Designing an antibody against the UPF0125 protein RVIR1_01790

Consider the methionine that begins the UPF0125 protein RVIR1_01790, our target. It offers a flexible, oily side chain and the backbone of a chain end, with a phenylalanine right beside it.

The target sequence is: MFIQIEVAFASDKNQLIIPLSVSAACCIEEAIQHSGILSHFPEIDLTKNKVGIFGKLRPLNTLVQAGDRVEIYRALSIDPKKTRINRAKKQKALL

The starting binder, an antibody Fv, is: VH: EVQLVQSGAEVKKPGASVKVSCKASGYTFTKHPIHWVRQAPGQGLEWIGGIIPIKSRAFYRRKFQGRVTMTADTSTSTVYMELSSLRSEDTAVYYCAREAFPYGFYFDYWGQGTLVTVSS VL: DVQVTQSPSSLSASVGDRVTITCRSSQSVTDSYGKNFLSWYLHKPGKAPQLLIYEASNRASGVPDRFSGSGSGTDFTLTISSLQPEDFATYYCQQDTPKTSTFGQGTKVEIK

Here is the predicted structure of the unmutated complex.
């Protein structure tokens, strides 16, 4: 017994949507690992990239359902200098 | 070692019900759906349905819809199949089988079988 | 429902013979990435069925290399290159869809 789903990621320059068939017992993390999408985008790190289904954030252990699109969202590029600058700008605006 | 151990043979009269158990061990019970397949005398294998324990969801072949109920007890790692309104044509060996994970459509491990005999 | 037909229904063979069994599905069982939802099983009276081949061509763990599977789409073949005494059994193909699982009617391989 299997279900048909999609796994999707969009980087700055490329987008990929991978259709696949998985066990009906699969969770998001297992679907991502078996899709092959991590080989296409080595920058994906599931400890940093948030994931979801149809635009709603979900834990990695969320069970997938037939017809779901599992979405991997871009990680925030956090530069310590940029973060400090943004915080300073916010404080200045409040004054 | 993966094992599926089924309950013993049953003799039933027409119109009765039978409940067969399948106790799983040696793997993560909730990650593998369990299916039921039967073989009547002189016949081939016939898929009855399956259950996804982590979702508590069962799917049945249309021919059995309304007569079969599958349940899972995660605390004992056991699946049950209950078949009601028994007829002589339901005489068969009933197997439970574990669905492979994560690509889930083939049955990698099977129980030993349970003979159910329906006679007057 | 998907229909699955095996050929032949039975055959007689001797130890050492090459045996070929075919399985035909009424619908393609190959997905968009080339994954084949077809498997082969061996079944002896009084024993549980045993998985031989999954995804049309992959041998299950512990299955001897005299067993091989091939095919795609609607037509699939199980080959036993040199039949052994323990291979006299009934063989089943299984085709799967998202909603159902269907076995072929079986092929009985008997000693000649």

H: and L: mark the binder's heavy and light chains, and target residues have no prefix. Numbering runs sequentially along each chain, not by an antibody scheme. All structures and binding effects here are computed, not measured.

At the start, CDR-H3 and CDR-L3 meet M1 and F2, CDR-H2 lies against A24, A25 and L63, and CDR-L1 reaches P19. CDR-H3 also extends past S23 to the helix bearing E30 and H34. Each trial alters the best design so far, which we call the template.

1. Is it true, as a colleague might suggest, that H:E99->K/H:G104->N binds more poorly than the template? Yes, predicted binding is far weaker. In CDR-H3, H:E99 hydrogen-bonds to the backbone of M1, while H:G104 pairs its own backbone with M1 and F2. The variant cannot be placed reliably. Reversing a charge near the amino terminus could be responsible, as could adding a side chain where backbones meet.

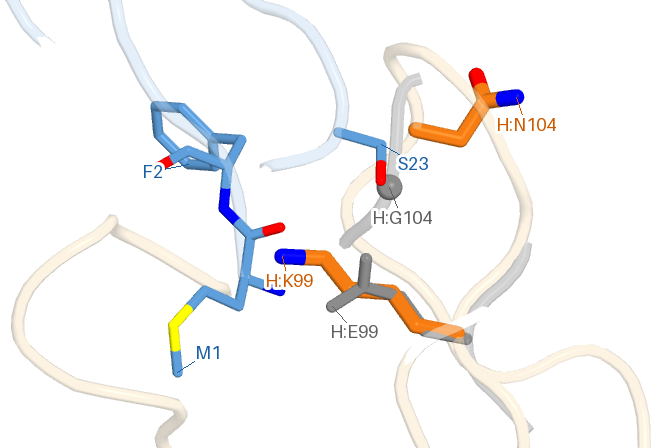
H:E99->K/H:G104->N overlaid on the template's pose near M1, F2 and S23, with old side chains gray, new ones orange and target residues blue. Throughout, dashed lines are the polar contacts of just the one model drawn; only those that persist from model to model count as bonds in the text.

2. Suppose H:I54->Y/L:T97->M were present: would this become a poorer binder? Yes, a much poorer one, by prediction. H:I54 in CDR-H2 rests against A25 and L63, and L:T97 in CDR-L3 only grazes F2. Both replacements are larger and may crowd these spots, but no dependable complex emerges to show it.

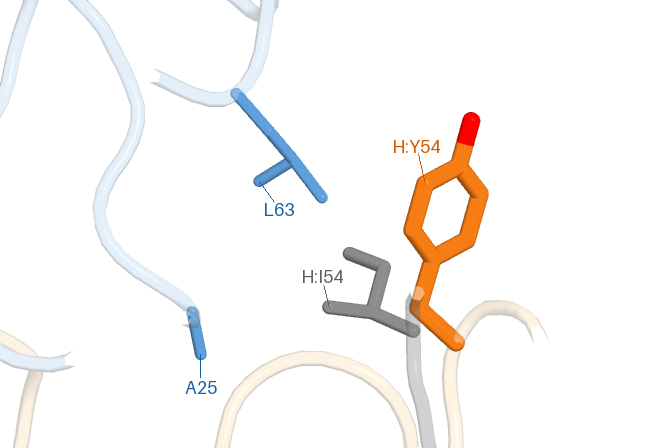
H:I54->Y beside A25 and L63.

3. Which word fits H:P102->T/H:F105->L: better, worse or tie? Worse, by a wide computed margin. H:P102 shares a backbone hydrogen bond with S23 and leans on H34, while H:F105 brushes M1 and F2. The variant's position is uncertain. Proline restricts a backbone and an aromatic ring can brace a loop, so either loss might unsettle CDR-H3.

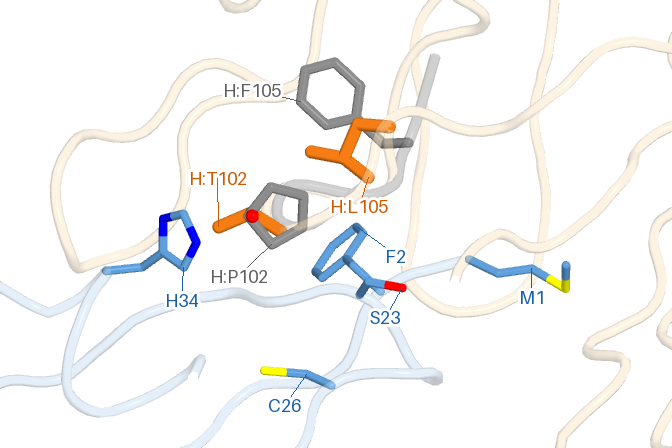
H:P102->T/H:F105->L with M1, F2, S23 and H34.

4. Would H:G104->L/L:Y33->V disrupt binding? Yes, severe disruption is predicted, with no convincing fit to inspect. Leucine adds bulk where the glycine lies backbone to backbone with M1 and F2, and valine removes the CDR-L1 ring that rests on P19. Together with trial 1, this suggests little room at H:G104, although neither trial changes it alone.

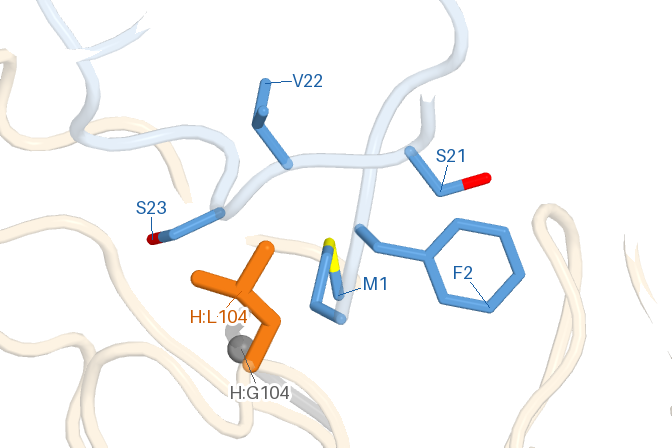
H:G104->L overlaid on the template's pose, among M1, F2, S21, V22 and S23.

5. Can you tell whether H:I54->L/H:E99->Y/H:F105->Y improves or worsens binding? It greatly worsens predicted binding. Leucine reshapes the side chain facing A25 and L63, H:F105 gains a hydroxyl, and a bulky neutral ring replaces the carboxylate bonded to M1. That last change is chemically the most drastic, but without a trustworthy structure it remains only a suspect.

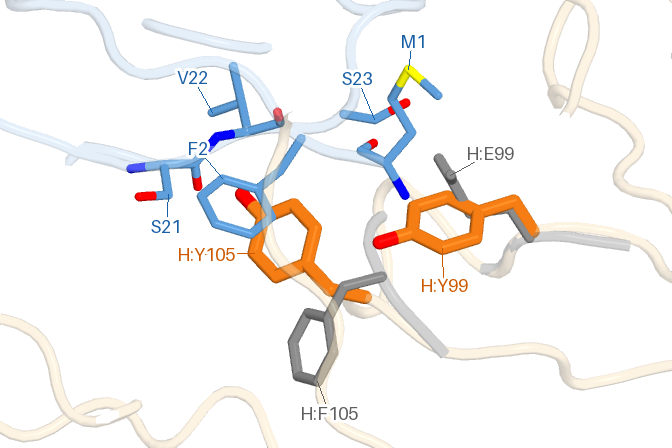
H:E99->Y/H:F105->Y overlaid on the template's pose, near M1, F2, S21, V22 and S23.

6. Is L:Y33->V/L:F37->I an improvement or a regression? Neither; its modelled binding is on par, and the template stays. In CDR-L1, valine still meets P19, and isoleucine keeps the contact with F2 while giving up S21. Smaller hydrophobic groups apparently suffice here, which points toward the glycine change as the trouble in trial 4.

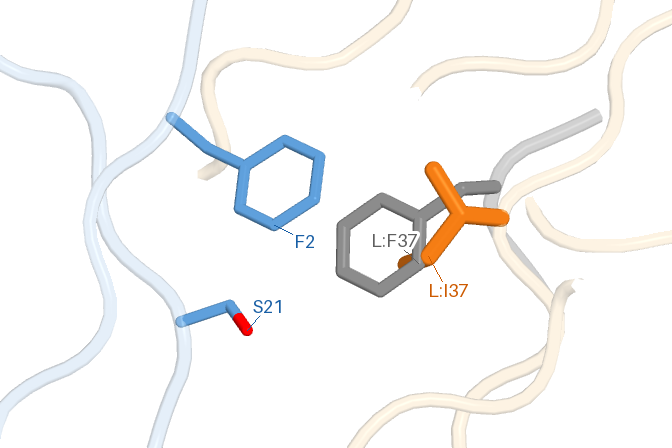
L:F37->I beside F2 and S21.

7. Would you agree with a colleague who thinks H:Y103->K/L:D96->E binds more poorly? The prediction says it binds more strongly, and both changes enter the template. In CDR-H3, the tyrosine only skims S21, S23 and H34, whereas lysine settles against H34. In CDR-L3, glutamate keeps the contact with F2 and adds a hydrogen bond to the backbone of M1. Its extra methylene plausibly supplies the reach, though either change may account for the gain.

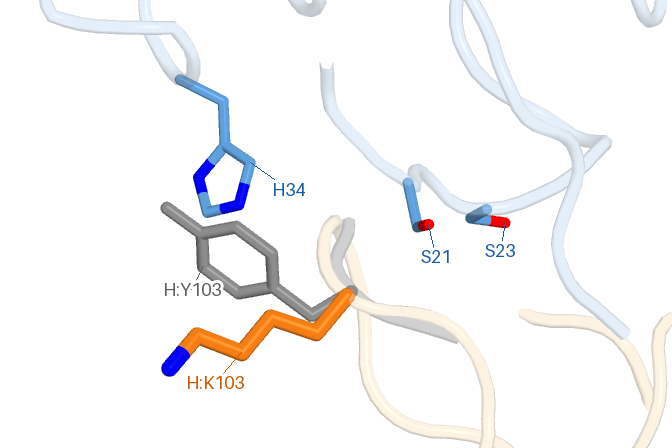
H:Y103->K with S21, S23 and H34.

8. Suppose we make H:H35->L/H:P102->Y/L:T97->L: is the binder poorer? Yes, it is expected to be far poorer. The leucines preserve the contact with M1 and the faint one with F2, respectively. Tyrosine still meets H34 but lacks proline's backbone bond to S23. Elsewhere, H:G104 loses its bond to M1 and H:K103 leaves H34, while H:F105 gains S21 and V22. As in trial 3, replacing the proline may reshape CDR-H3.

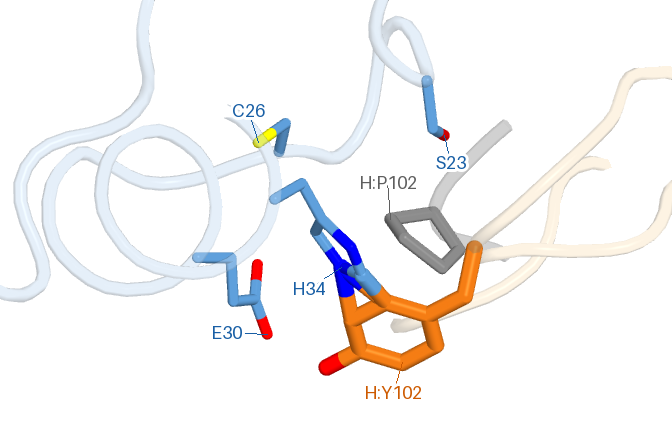
H:P102->Y with S23, C26, E30 and H34.

9. How would you tag H:I52->F/L:F37->T: better, worse or tie? Worse, and the predicted loss is large. H:I52 in CDR-H2 sits against A25, and L:F37 covers F2 and S21. The variant finds no well-defined placement. A ring may be too big beside A25, or threonine too small and polar a partner for F2.

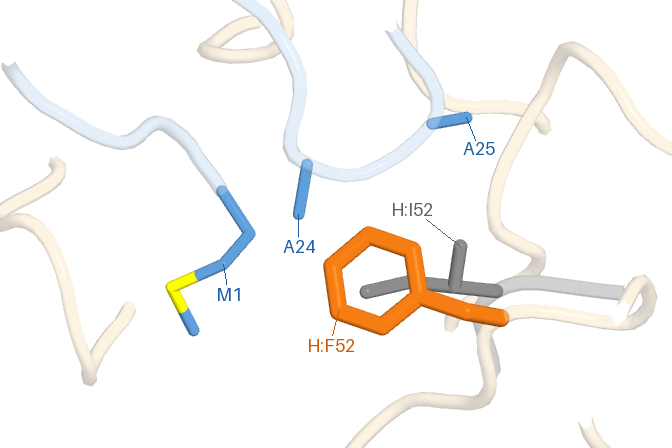
H:I52->F near M1, A24 and A25.

10. Would H:P33->V/H:I52->V/L:T100->S disrupt binding? No, it enhances computed binding, and all three changes are carried forward. H:V33 in CDR-H1 keeps proline's contact with A25, H:V52 meets A24 as well as A25, and L:S100 in CDR-L3 comes just within reach of M1. H:R57 takes over from H:K55 in bonding to the A24 backbone, and H:F101 gains V22 and H34, while H:H35 eases off M1 and H:I54 off A25. Compact side chains may let the alanine loop seat better, but the credit belongs to the set.

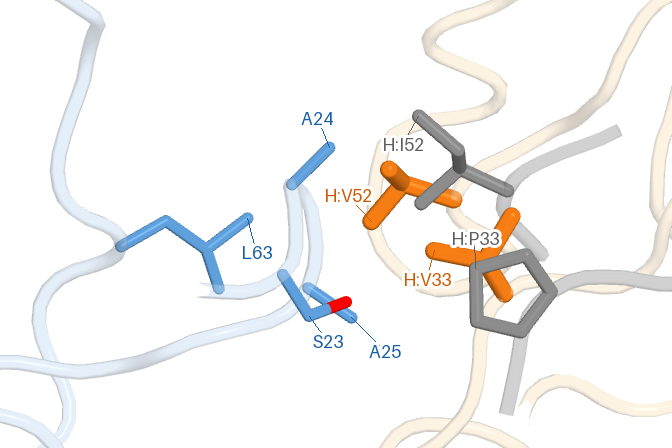
H:P33->V/H:I52->V with S23, A24, A25 and L63.

11. Does L:Y33->I/L:P98->L improve or worsen binding? It worsens it sharply in the prediction. In this template L:Y33 both lies against P19 and hydrogen-bonds to its backbone; isoleucine has no hydroxyl and merely brushes I18 and H34. In CDR-L3, leucine keeps proline's contact with F2 and adds Q4. Since valine at L:33 is tolerated in trial 6, either the tyrosine matters more now or the proline is needed to shape its loop.

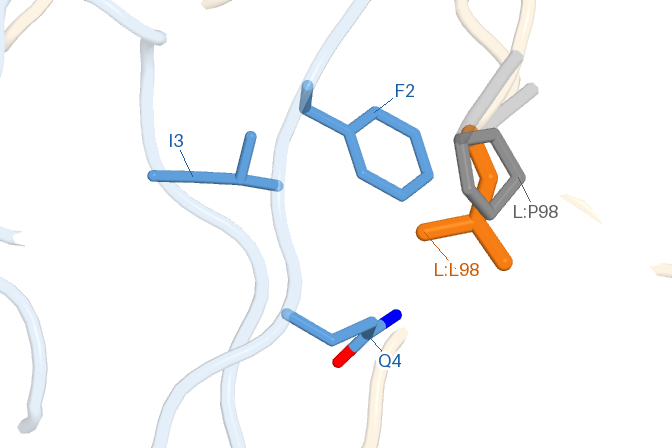
L:P98->L beside F2, I3 and Q4.

12. In terms of binding, is H:V33->A/H:F59->Y/H:F101->I a step forward or back? A long step back, as modelled. H:F101 in CDR-H3 spans V22, S23, C26 and H34, whereas isoleucine makes no lasting contact. Alanine scarcely reaches A25, and the hydrogen bonds to A24, P19 and F2 disappear. H:Y59 in CDR-H2 keeps M1 and adds A24, and H:P102 bonds to S23, but these gains seem unable to replace what is lost.

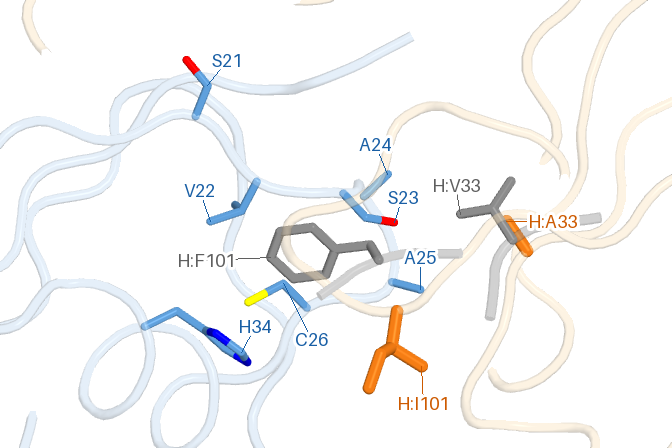
H:V33->A/H:F101->I with V22, S23, A25, C26 and H34.

13. Is it true that H:H35->W/L:T97->R binds more poorly than the template? Yes, predicted binding falls steeply, and no credible arrangement emerges. H:H35 in CDR-H1 lies at the edge of M1, and L:T97 now shares a backbone hydrogen bond with F2. Such large replacements may obstruct the target's chain end; a light contact need not mean spare room.

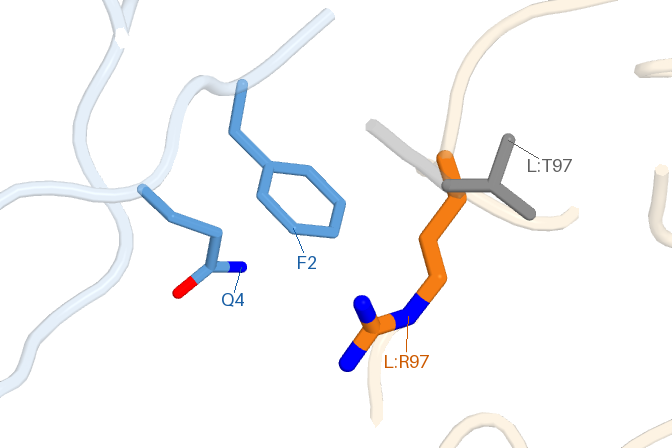
L:T97->R near F2 and Q4.

14. Suppose L:K35->Q/L:S100->W were present: would binding suffer? Yes, it is expected to weaken. Neither lysine nor glutamine at L:35 in CDR-L1 steadily engages the target, and tryptophan, like serine, only grazes M1, so the local contacts do not explain the result. Farther away, H:R57 loses its bond to A24 and L:F37 gains S21, perhaps reflecting a shift in seating.

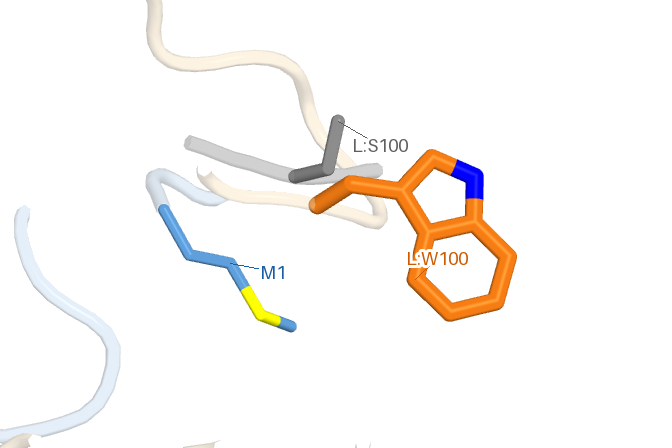
L:S100->W beside M1.

15. Better, worse or tie for H:E99->Q/L:K99->Y/L:S101->Y? Far worse, by computation, with the bound geometry unresolved. H:E99 now hydrogen-bonds to S23, and both CDR-L3 residues lightly touch M1. Glutamine can still form hydrogen bonds, so the missing charge may matter, or the new rings may crowd M1.

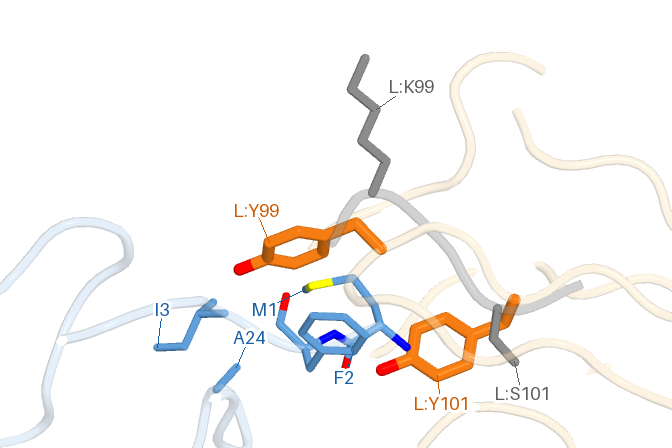
L:K99->Y/L:S101->Y overlaid on the template's pose, near M1, F2, I3 and A24.

16. Would L:T30->Y/L:F37->Y disrupt binding? No, predicted binding improves, and both CDR-L1 changes join the template. L:Y37 keeps an aromatic ring against F2, while L:Y30, like the threonine it replaces, has no persistent target contact. Nearby, L:S32 gains a contact with P19. The pair may help indirectly by adjusting the loop, since their own contacts offer no explanation.

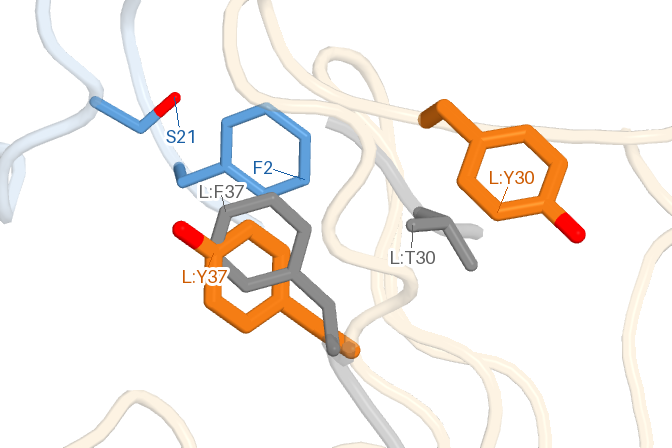
L:T30->Y/L:F37->Y with F2 and S21.

The design from trial 16 is the best overall, with predicted binding far better than at the start. It carries H:P33->V/H:I52->V/H:Y103->K and L:T30->Y/L:F37->Y/L:D96->E/L:T100->S.

Its sequence is: VH: EVQLVQSGAEVKKPGASVKVSCKASGYTFTKHVIHWVRQAPGQGLEWIGGIVPIKSRAFYRRKFQGRVTMTADTSTSTVYMELSSLRSEDTAVYYCAREAFPKGFYFDYWGQGTLVTVSS VL: DVQVTQSPSSLSASVGDRVTITCRSSQSVYDSYGKNYLSWYLHKPGKAPQLLIYEASNRASGVPDRFSGSGSGTDFTLTISSLQPEDFATYYCQQETPKSSTFGQGTKVEIK

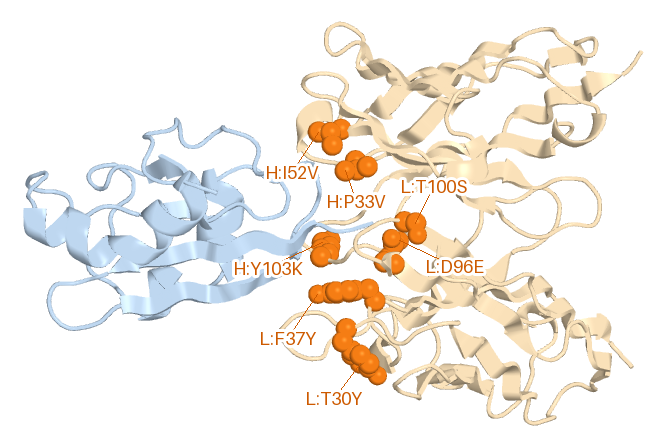
The whole final complex, with the target pale blue, the binder pale orange and side chains that differ from the start as orange spheres.

What, then, does this target want? The predictions favor a close fit around M1 and F2 that combines hydrophobic cover with hydrogen bonds to their backbone. H:F59 lies against M1, L:Y37, L:P98 and H:F105 surround F2, the glutamate L:E96 bonds to M1, and the backbone of L:T97 pairs with F2. Farther along, they favor compact valines at H:33 and H:52 against A24 and A25, the aliphatic H:I54 on L63, the acidic H:E99 by S23, and an aromatic H:F101 reaching from V22 to H34. L:Y33 holds P19, though valine also serves in an earlier setting.

Because every trial combines changes, the cautions are inferences. The predictions favor keeping H:G104, H:P102 and L:P98, which probably set loop shape, along with the charge of H:E99 and the ring of H:F101. They also favor keeping bulky replacements out of H:52 and H:54, by the alanine loop, and out of H:35, L:97 and L:99 through L:101, where the target's chain end sits.